# Fitting a minibinder to greasy strands with an acidic rim

How do you cover a hydrophobic patch that has negative charges around its edge? Burying nonpolar side chains is usually favorable, but pulling water away from carboxylates and exposed backbone is costly unless they find new partners.

This site posed that problem, with isoleucines and valines on β-strands, aspartates and glutamate nearby, and a loop of mostly small residues alongside. It belongs to immunity protein 42 of a polymorphic toxin system from Photorhabdus.

Target sequence: MIYGLPDEFAVTYEVCESSEDEYWQYGIFNFVIDDVIVPAIGSNYTLHMVINHLKDSLMEFPLCKKIDTSLLSKNKEIMEFIAHSHHILLDTDDDDGLEFPEMEQQGIDLTPVEFTDVGFYIFYYITSNSEDEFIIYTCDRGLTVEIKRLKKNTVKNVIEQLPRFKNI

Starting minibinder: SSEDVEEFVEELVREAREEYGLRVDLEKALGMEEEGLYQFVKMVIELMEKRREQRRRERREKRQ

This is the structural model for those sequences.
Amino acid sequence: MIYGLPDEFAVTYEVCESSEDEYWQYGIFNFVIDDVIVPAIGSNYTLHMVINHLKDSLMEFPLCKKIDTSLLSKNKEIMEFIAHSHHILLDTDDDDGLEFPEMEQQGIDLTPVEFTDVGFYIFYYITSNSEDEFIIYTCDRGLTVEIKRLKKNTVKNVIEQLPRFKNI
Amino acid sequence: SSEDVEEFVEELVREAREEYGLRVDLEKALGMEEEGLYQFVKMVIELMEKRREQRRRERREKRQ
């Protein structure tokens, strides 16, 4: 199953296993961004948790505020700014008990929770100086950070195409 | 054998990159458990077909 365009933004999944009553569906899930398949992990995921989380993020798109990135010149600086606003430290799995500044959340956290164990994070954001939208991600806890510039509404339209998995 | 599977995955990843422009981390692919690897191979093959179709559409639109 593939939704979207691989050279822009797509999501893909394969069902490996279902419970007898189809309450749980397990499989693999990847983003495809600028022709890169990520995070490319060999673990099976609870697909309804991953995919329904993405579907739930649709409520955040109309509320997403523009970020001023004019003083953030490096990809890593942008990603840390967004991540910190969600109380996320990219370089550690542990809650160090650190207090984060009180600030509004910036961008949208698209990261499936299961992917954070391997240092994968992905966010969506928009800026005040562009009509385009952006995906920013890391596969290595922020050591390398990639940004993909996309036409407005690309990410939302891809997520809208995903099925909502049944939860009985 | 596991060596045959590794050679197959290496060839698939190489073909995806060289013929279709798709990139995936080979070490991650080789680290997959058997069940996950089978589905990942199917996924890569579907993506290669999708990428081929997309390139055909782009050529048609560009000529207008």

Every structure and every verdict on binding here came from computation, with nothing measured.

The binder laid its third helix across the target's strands, while one of its loops paired backbone to backbone with target D35 and I37. Each mutant was made from the template, meaning the best design so far. Mutations always refer to the binder.

## 1. M43L

My guess from the prediction is that M43L weakened binding. In the middle of helix 3, M43 had rested against target T12, Y13, E14, I28 and N30. The leucine mutant could not be placed reliably, so its contacts are unknown. Methionine's longer, flexible chain may suit this surface better than a branched one.

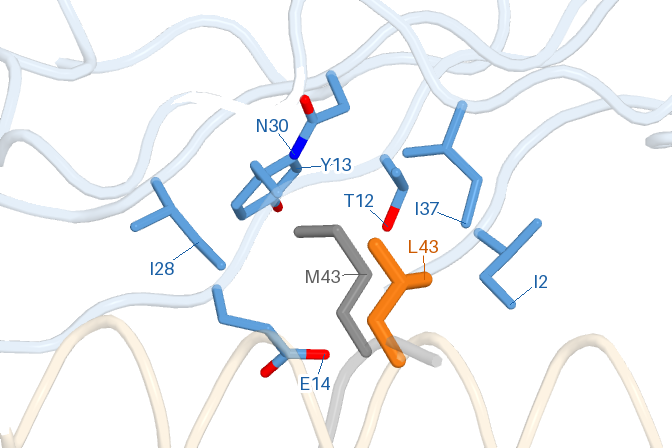
M43L near target T12, Y13, E14, I28 and N30, with the old side chain in gray, the new one in orange and target residues in blue. The close-ups each come from a single predicted structure, whose polar contacts are dashed; only those that persist from model to model count as bonds in the text.

## 2. R51A

Computationally, the binder carrying R51A bound unfavorably compared with the template. R51, on helix 3, had formed a salt bridge with target D35. No dependable binding mode emerged for the mutant, but alanine has neither the reach nor the charge for that pairing, which probably explains the loss.

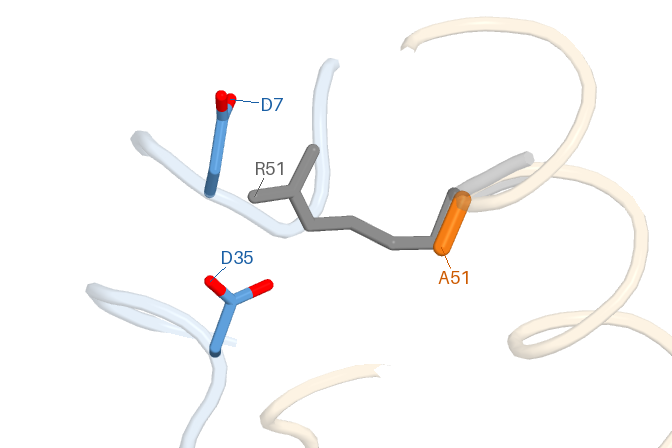
R51A beside target D7 and D35.

## 3. G36I

With G36I, the binder was predicted to hold the target far more firmly. The glycine, early in helix 3, had only grazed target I28 and G42, whereas isoleucine settled against the target loop at G42, S43 and N44. Farther along, binder L47 and R51 picked up target P6, although binder M32 let go of target I41.

Isoleucine likely filled an empty space, and replacing glycine may also have steadied the helix. This mutant became the template.

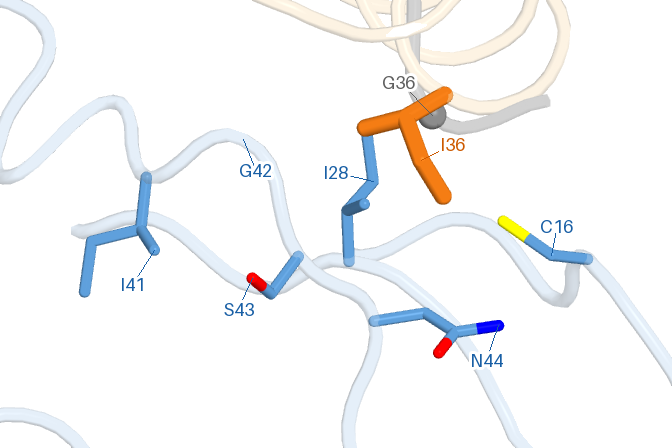
G36I with target I28, G42, S43 and N44.

## 4. L22F

L22F was flagged as probably indistinguishable from the template in predicted binding. Like the leucine in this loop, phenylalanine touched target D35, and it also reached P6. However, binder K50 and R51 both lost their packing on that proline, so the ring may simply have traded one contact for others. The template kept L22.

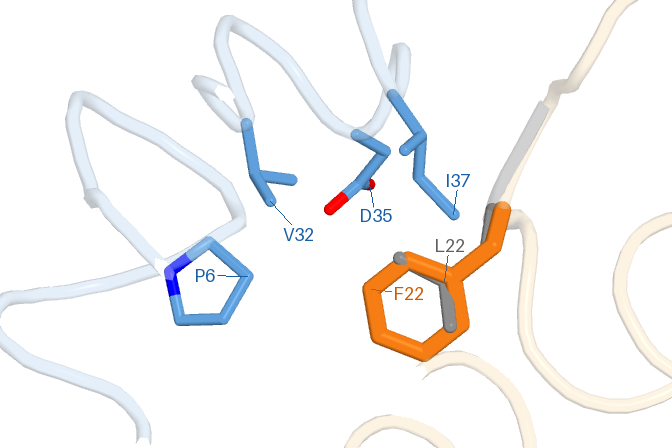
L22F near target P6 and D35.

## 5. L22K + K50R + Q54L

Put simply, L22K + K50R + Q54L made the modelled binder stick far less tightly. In the template, L22 had leaned on target D35, K50 had lain against target I2 and P6, and Q54 had hydrogen-bonded to target D7. The mutant's position on the target was too uncertain to interpret, and no single mutation can take the blame.

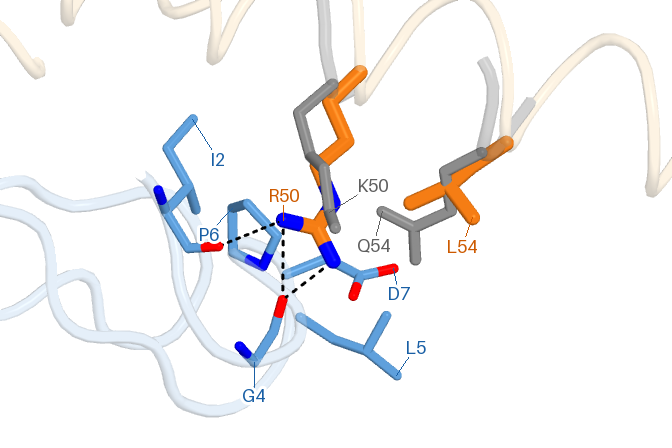
K50R + Q54L with target I2, L5, P6 and D7.

## 6. I36L

My reading of the prediction is that I36L weakened binding. Leucine met the same target residues as isoleucine, G42, S43 and N44, so the contacts alone do not explain the drop. Isoleucine branches closer to the backbone, which may put its bulk where this loop can use it.

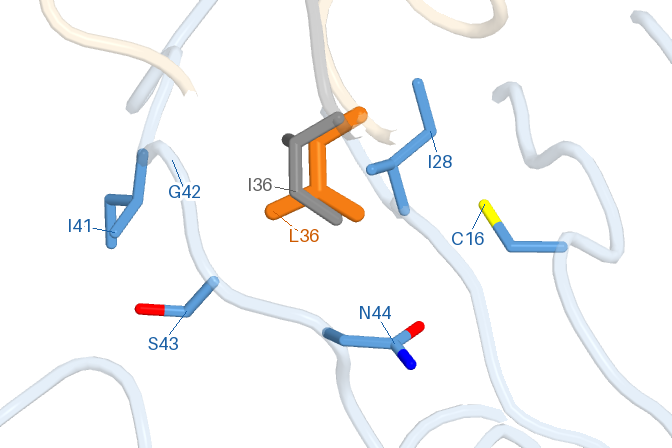
I36L beside target G42, S43 and N44.

## 7. E35K + E46I + K50M

In the calculation, the binder carrying E35K + E46I + K50M bound much less favorably than the template. These helix 3 mutations removed acids lying near target E17 and E14, but K35 found no lasting partner. I46 touched target I2 and lacked the glutamate's hydrogen bond to the backbone of target M1, while M50 kept the lysine's contacts with target I2 and P6.

Binder K42 also lost its salt bridge to target E14. Any relief from charge repulsion was apparently outweighed, though by which mutation is unclear.

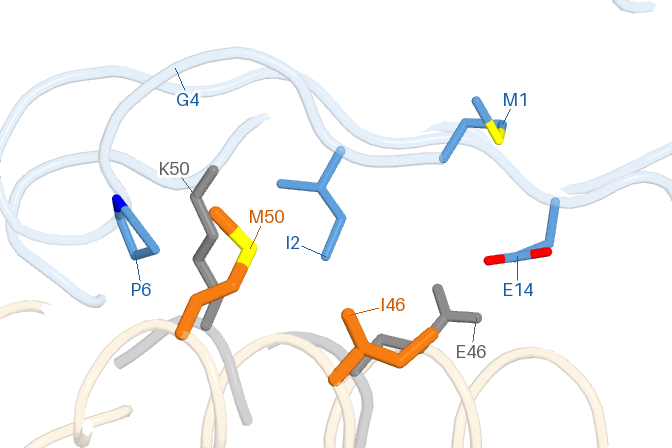
E46I + K50M near target M1, I2, P6 and E14.

## 8. M32D + F40R + Q54H

With M32D + F40R + Q54H, the binder's predicted hold was far less firm. M32 had covered target A40 and G42, F40 had sat on target I28, I37 and A40, and Q54 had bonded to target D7. No trustworthy complex was obtained. Putting charges at two nonpolar contacts is a plausible cause, since burying charge is expensive, but none of these mutations was tested alone.

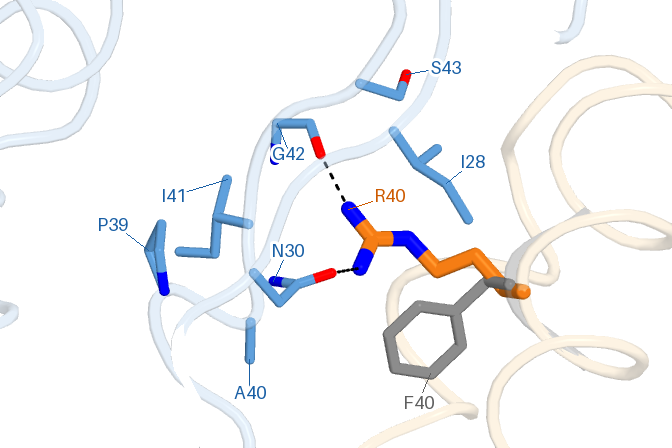
F40R with target I28, N30, P39 and A40.

## 9. Q39Y

The prediction flagged Q39Y as probably tighter than the template. On helix 3, glutamine had touched target C16 and I28. Tyrosine kept both, added packing against target E14 and hydrogen-bonded to the C16 backbone. Either the broad ring or its hydroxyl could have supplied the gain. Q39Y joined G36I in the template.

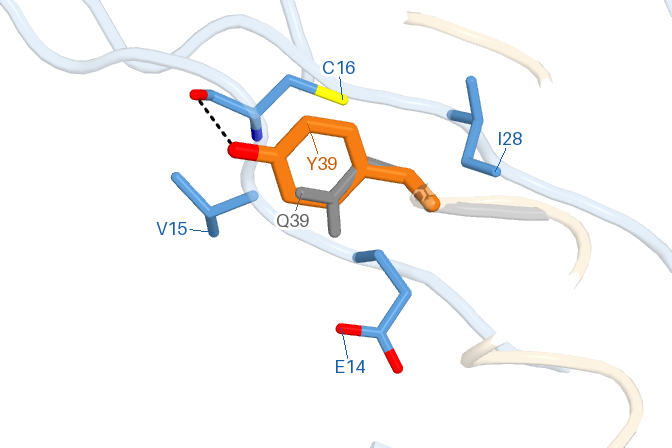
Q39Y beside target E14, C16 and I28.

## 10. V24S

In short, V24S made the binder stick much less tightly in the model. Serine still touched target I37 from the binder's loop, but it offered a polar hydroxyl where valine had offered hydrocarbon. Binder K28 lost its hydrogen bond to the backbone of target P39, and binder M32 slipped off target A40. Despite some new contacts along helix 3, the result suggests that valine helped seat this stretch of the binder.

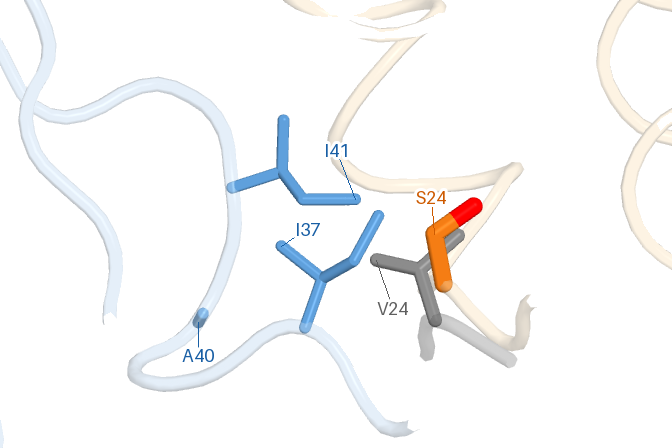
V24S near target I37, A40 and I41.

## 11. I36M + K50Y + Q54M

My guess, going by the model, is that I36M + K50Y + Q54M weakened binding. M36 exchanged target S43 for C16, Y50 added target I2 to the existing P6 contact, and M54 gave up the hydrogen bond to target D7 without a steady replacement. Binder Y39 also lost target E14. A poorer fit at position 36 would agree with I36L, although the other mutations may have contributed.

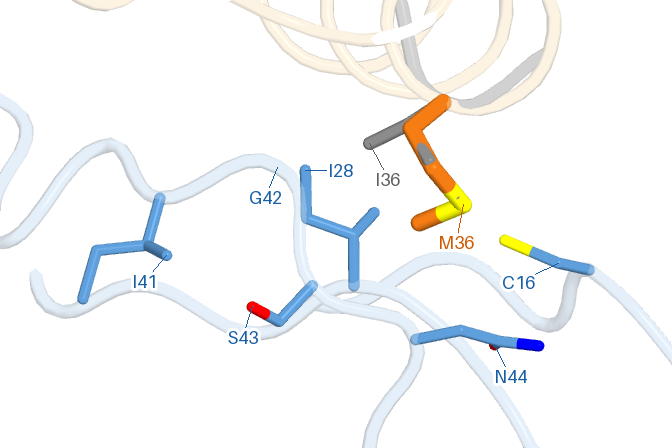
I36M with target C16, G42, S43 and N44.

## 12. Y39F

Computationally, the binder carrying Y39F bound comparably to the template. Phenylalanine stayed against target E14 and C16 but lost the I28 contact and the backbone hydrogen bond. Since removing the hydroxyl had no clear cost, the ring probably accounted for most of the benefit of Q39Y. Tyrosine stayed in the template.

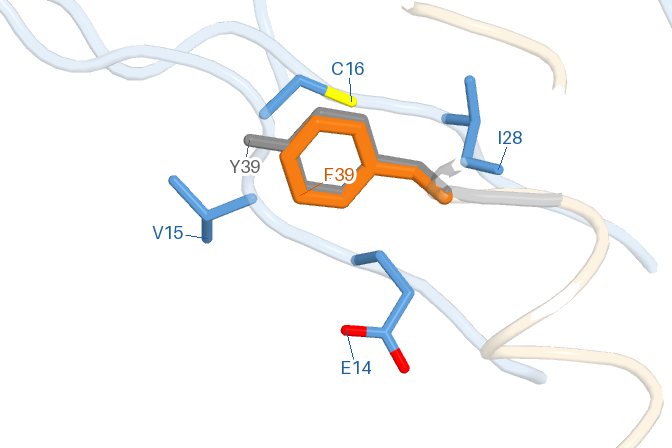
Y39F beside target E14, C16 and I28.

## 13. M32F + M43L + Q54F

With M32F + M43L + Q54F, the binder was expected to hold the target less firmly. F32 added target I41 to A40 and G42, and F54 swapped the hydrogen bond to target D7 for packing on L5. L43 retained target T12, E14 and I28 but missed Y13 and N30. That smaller footprint fits the result for M43L alone, while the effects of the phenylalanines remain unresolved.

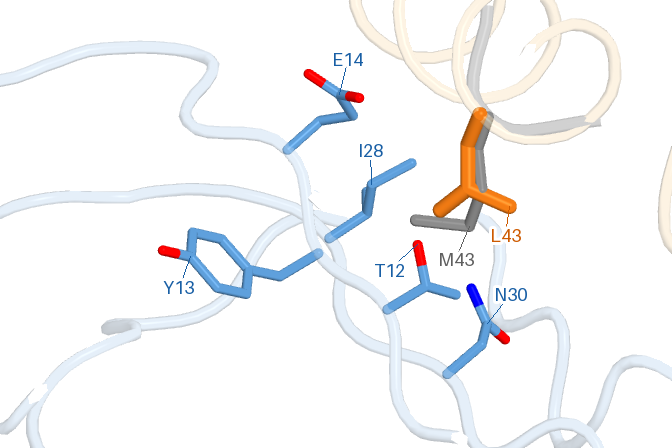
M43L with target T12, Y13, E14, I28 and N30.

## 14. R23Q

R23Q was flagged as probably no different from the template in computed binding. Glutamine lost arginine's hydrogen bond to the backbone of target D34, and neighboring binder V24 lost contact with target I37. The main-chain pairing with target D35 and I37 survived, which may have been enough to hold the loop. The template kept R23.

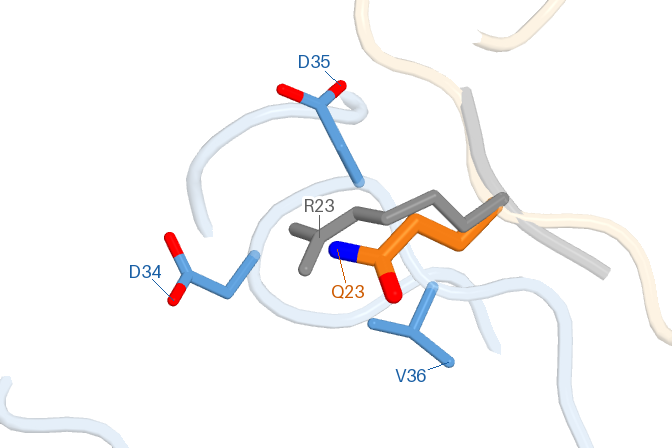
R23Q near target D34, D35 and V36.

## 15. R17K + E33P + E46K

Put simply, R17K + E33P + E46K made the modelled binder stick more tightly. Position 17, on helix 1, had no stable contact before or after. In the loop leading into helix 3, P33 rested on target G42, which glutamate had only brushed. K46 replaced a like-charge encounter with target E14 by a salt bridge, taking over that pairing from binder K42. Binder R51 also gained a salt bridge to target D7.

The charge reversal is an attractive explanation, but proline could also have helped by stiffening the loop. All three mutations entered the template together.

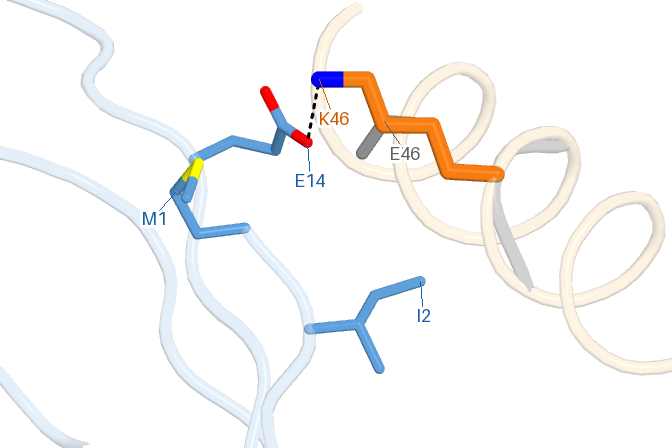
E46K with target M1, I2 and E14.

## 16. K42R

My reading of the model is that K42R left binding unchanged. On helix 3, lysine had packed against target E14, and arginine formed a salt bridge with it. Because binder K46 already paired with that carboxylate, another partner may have had little to add. The mutation was not kept.

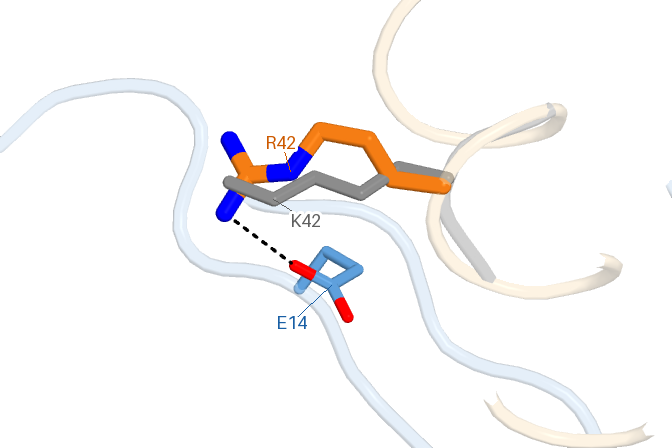
K42R beside target E14.

## 17. Q54M

The binder carrying Q54M was computed to bind about as well as the template. Late in helix 3, methionine kept glutamine's contact with target L5, added P6 and gave up the hydrogen bond to D7. Binder R51 lost its salt bridge to target D7, while binder K42 regained one with target E14. These exchanges seem to have balanced out, and Q54 stayed.

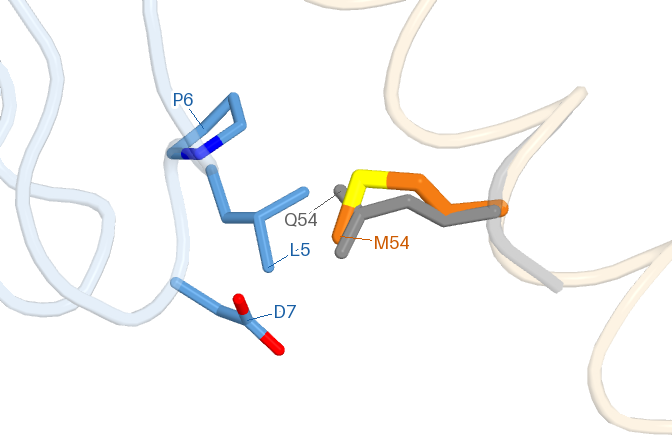
Q54M near target L5, P6 and D7.

## 18. R23Y

With R23Y, the binder held the target less firmly in the prediction. Tyrosine preserved the main-chain pairing and touched target V36, but lost the hydrogen bond to target D34. Glutamine had lost that bond without penalty, so the cause probably lay elsewhere. Binder I36 came away from target S43 and binder R51 lost its bridge to target D7, hinting that the bulky ring shifted how the binder sat.

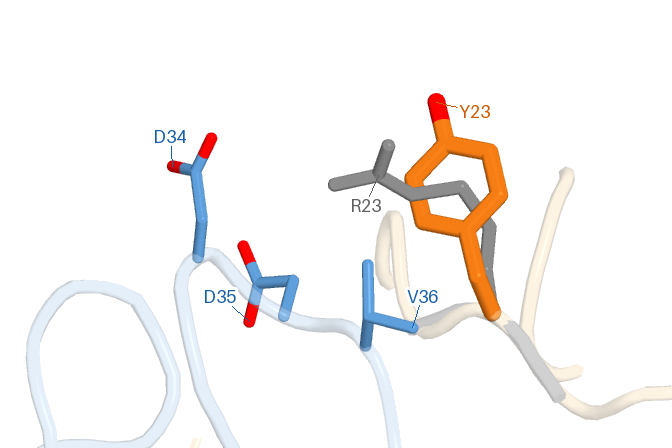
R23Y with target D34, D35 and V36.

## 19. M32I

The calculation flagged M32I as probably looser than the template. From its loop, methionine had spanned target A40 and G42, but isoleucine reached only G42. Binder F40 also lost target I37 and A40, and binder K28 lost its hydrogen bond to target P39. The shorter, branched side chain appears to have disturbed its neighbors' packing as well as its own.

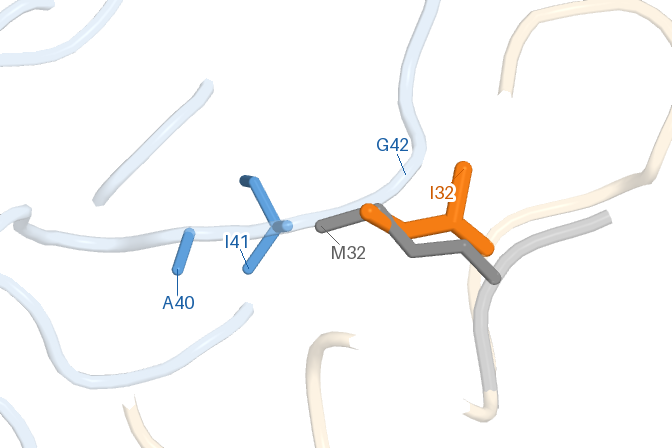
M32I beside target A40, I41 and G42.

## What this target wants from a binder

The best design was mutant 15, which carried R17K + E33P + G36I + Q39Y + E46K relative to the start. It was predicted to bind far better than the starting design, with a confidently modelled interface.

Final sequence: SSEDVEEFVEELVREAKEEYGLRVDLEKALGMPEEILYYFVKMVIKLMEKRREQRRRERREKRQ

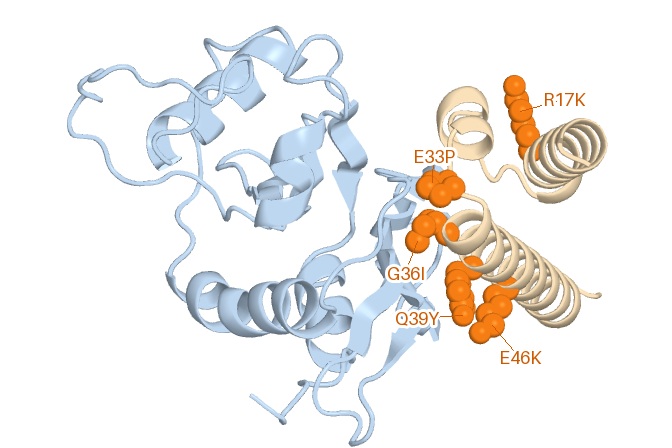
The final complex, with the target in pale blue, the binder in pale orange and the side chains that differ from the start as orange spheres.

The predictions favored a closely fitted hydrophobic face on binder helix 3. Isoleucine at 36, against the target's G42 to N44 loop, gave the largest gain. An aromatic ring at 39 suited target E14 and C16, with or without a hydroxyl. M43 spread across the strands, while F40 and L47 covered the nonpolar patch around target I37. In the binder's loops, the models preferred valine to serine at 24 and methionine to isoleucine at 32, with arginine or glutamine at 23 pairing through its backbone.

At the acidic rim, the predictions favored positive charge: R51 facing target D35 and D7, and probably K46 facing target E14, although K46 was only tested together with K17 and P33. There was some freedom at binder positions 22, 42 and 54, where the single mutations tried made little difference.

The predictions argued against a small polar residue at 24, tyrosine at 23, alanine at 51 and, less certainly, charges at 32 and 40. They also argued against treating hydrophobic side chains as interchangeable, since M43L, I36L and M32I all look conservative and each weakened predicted binding.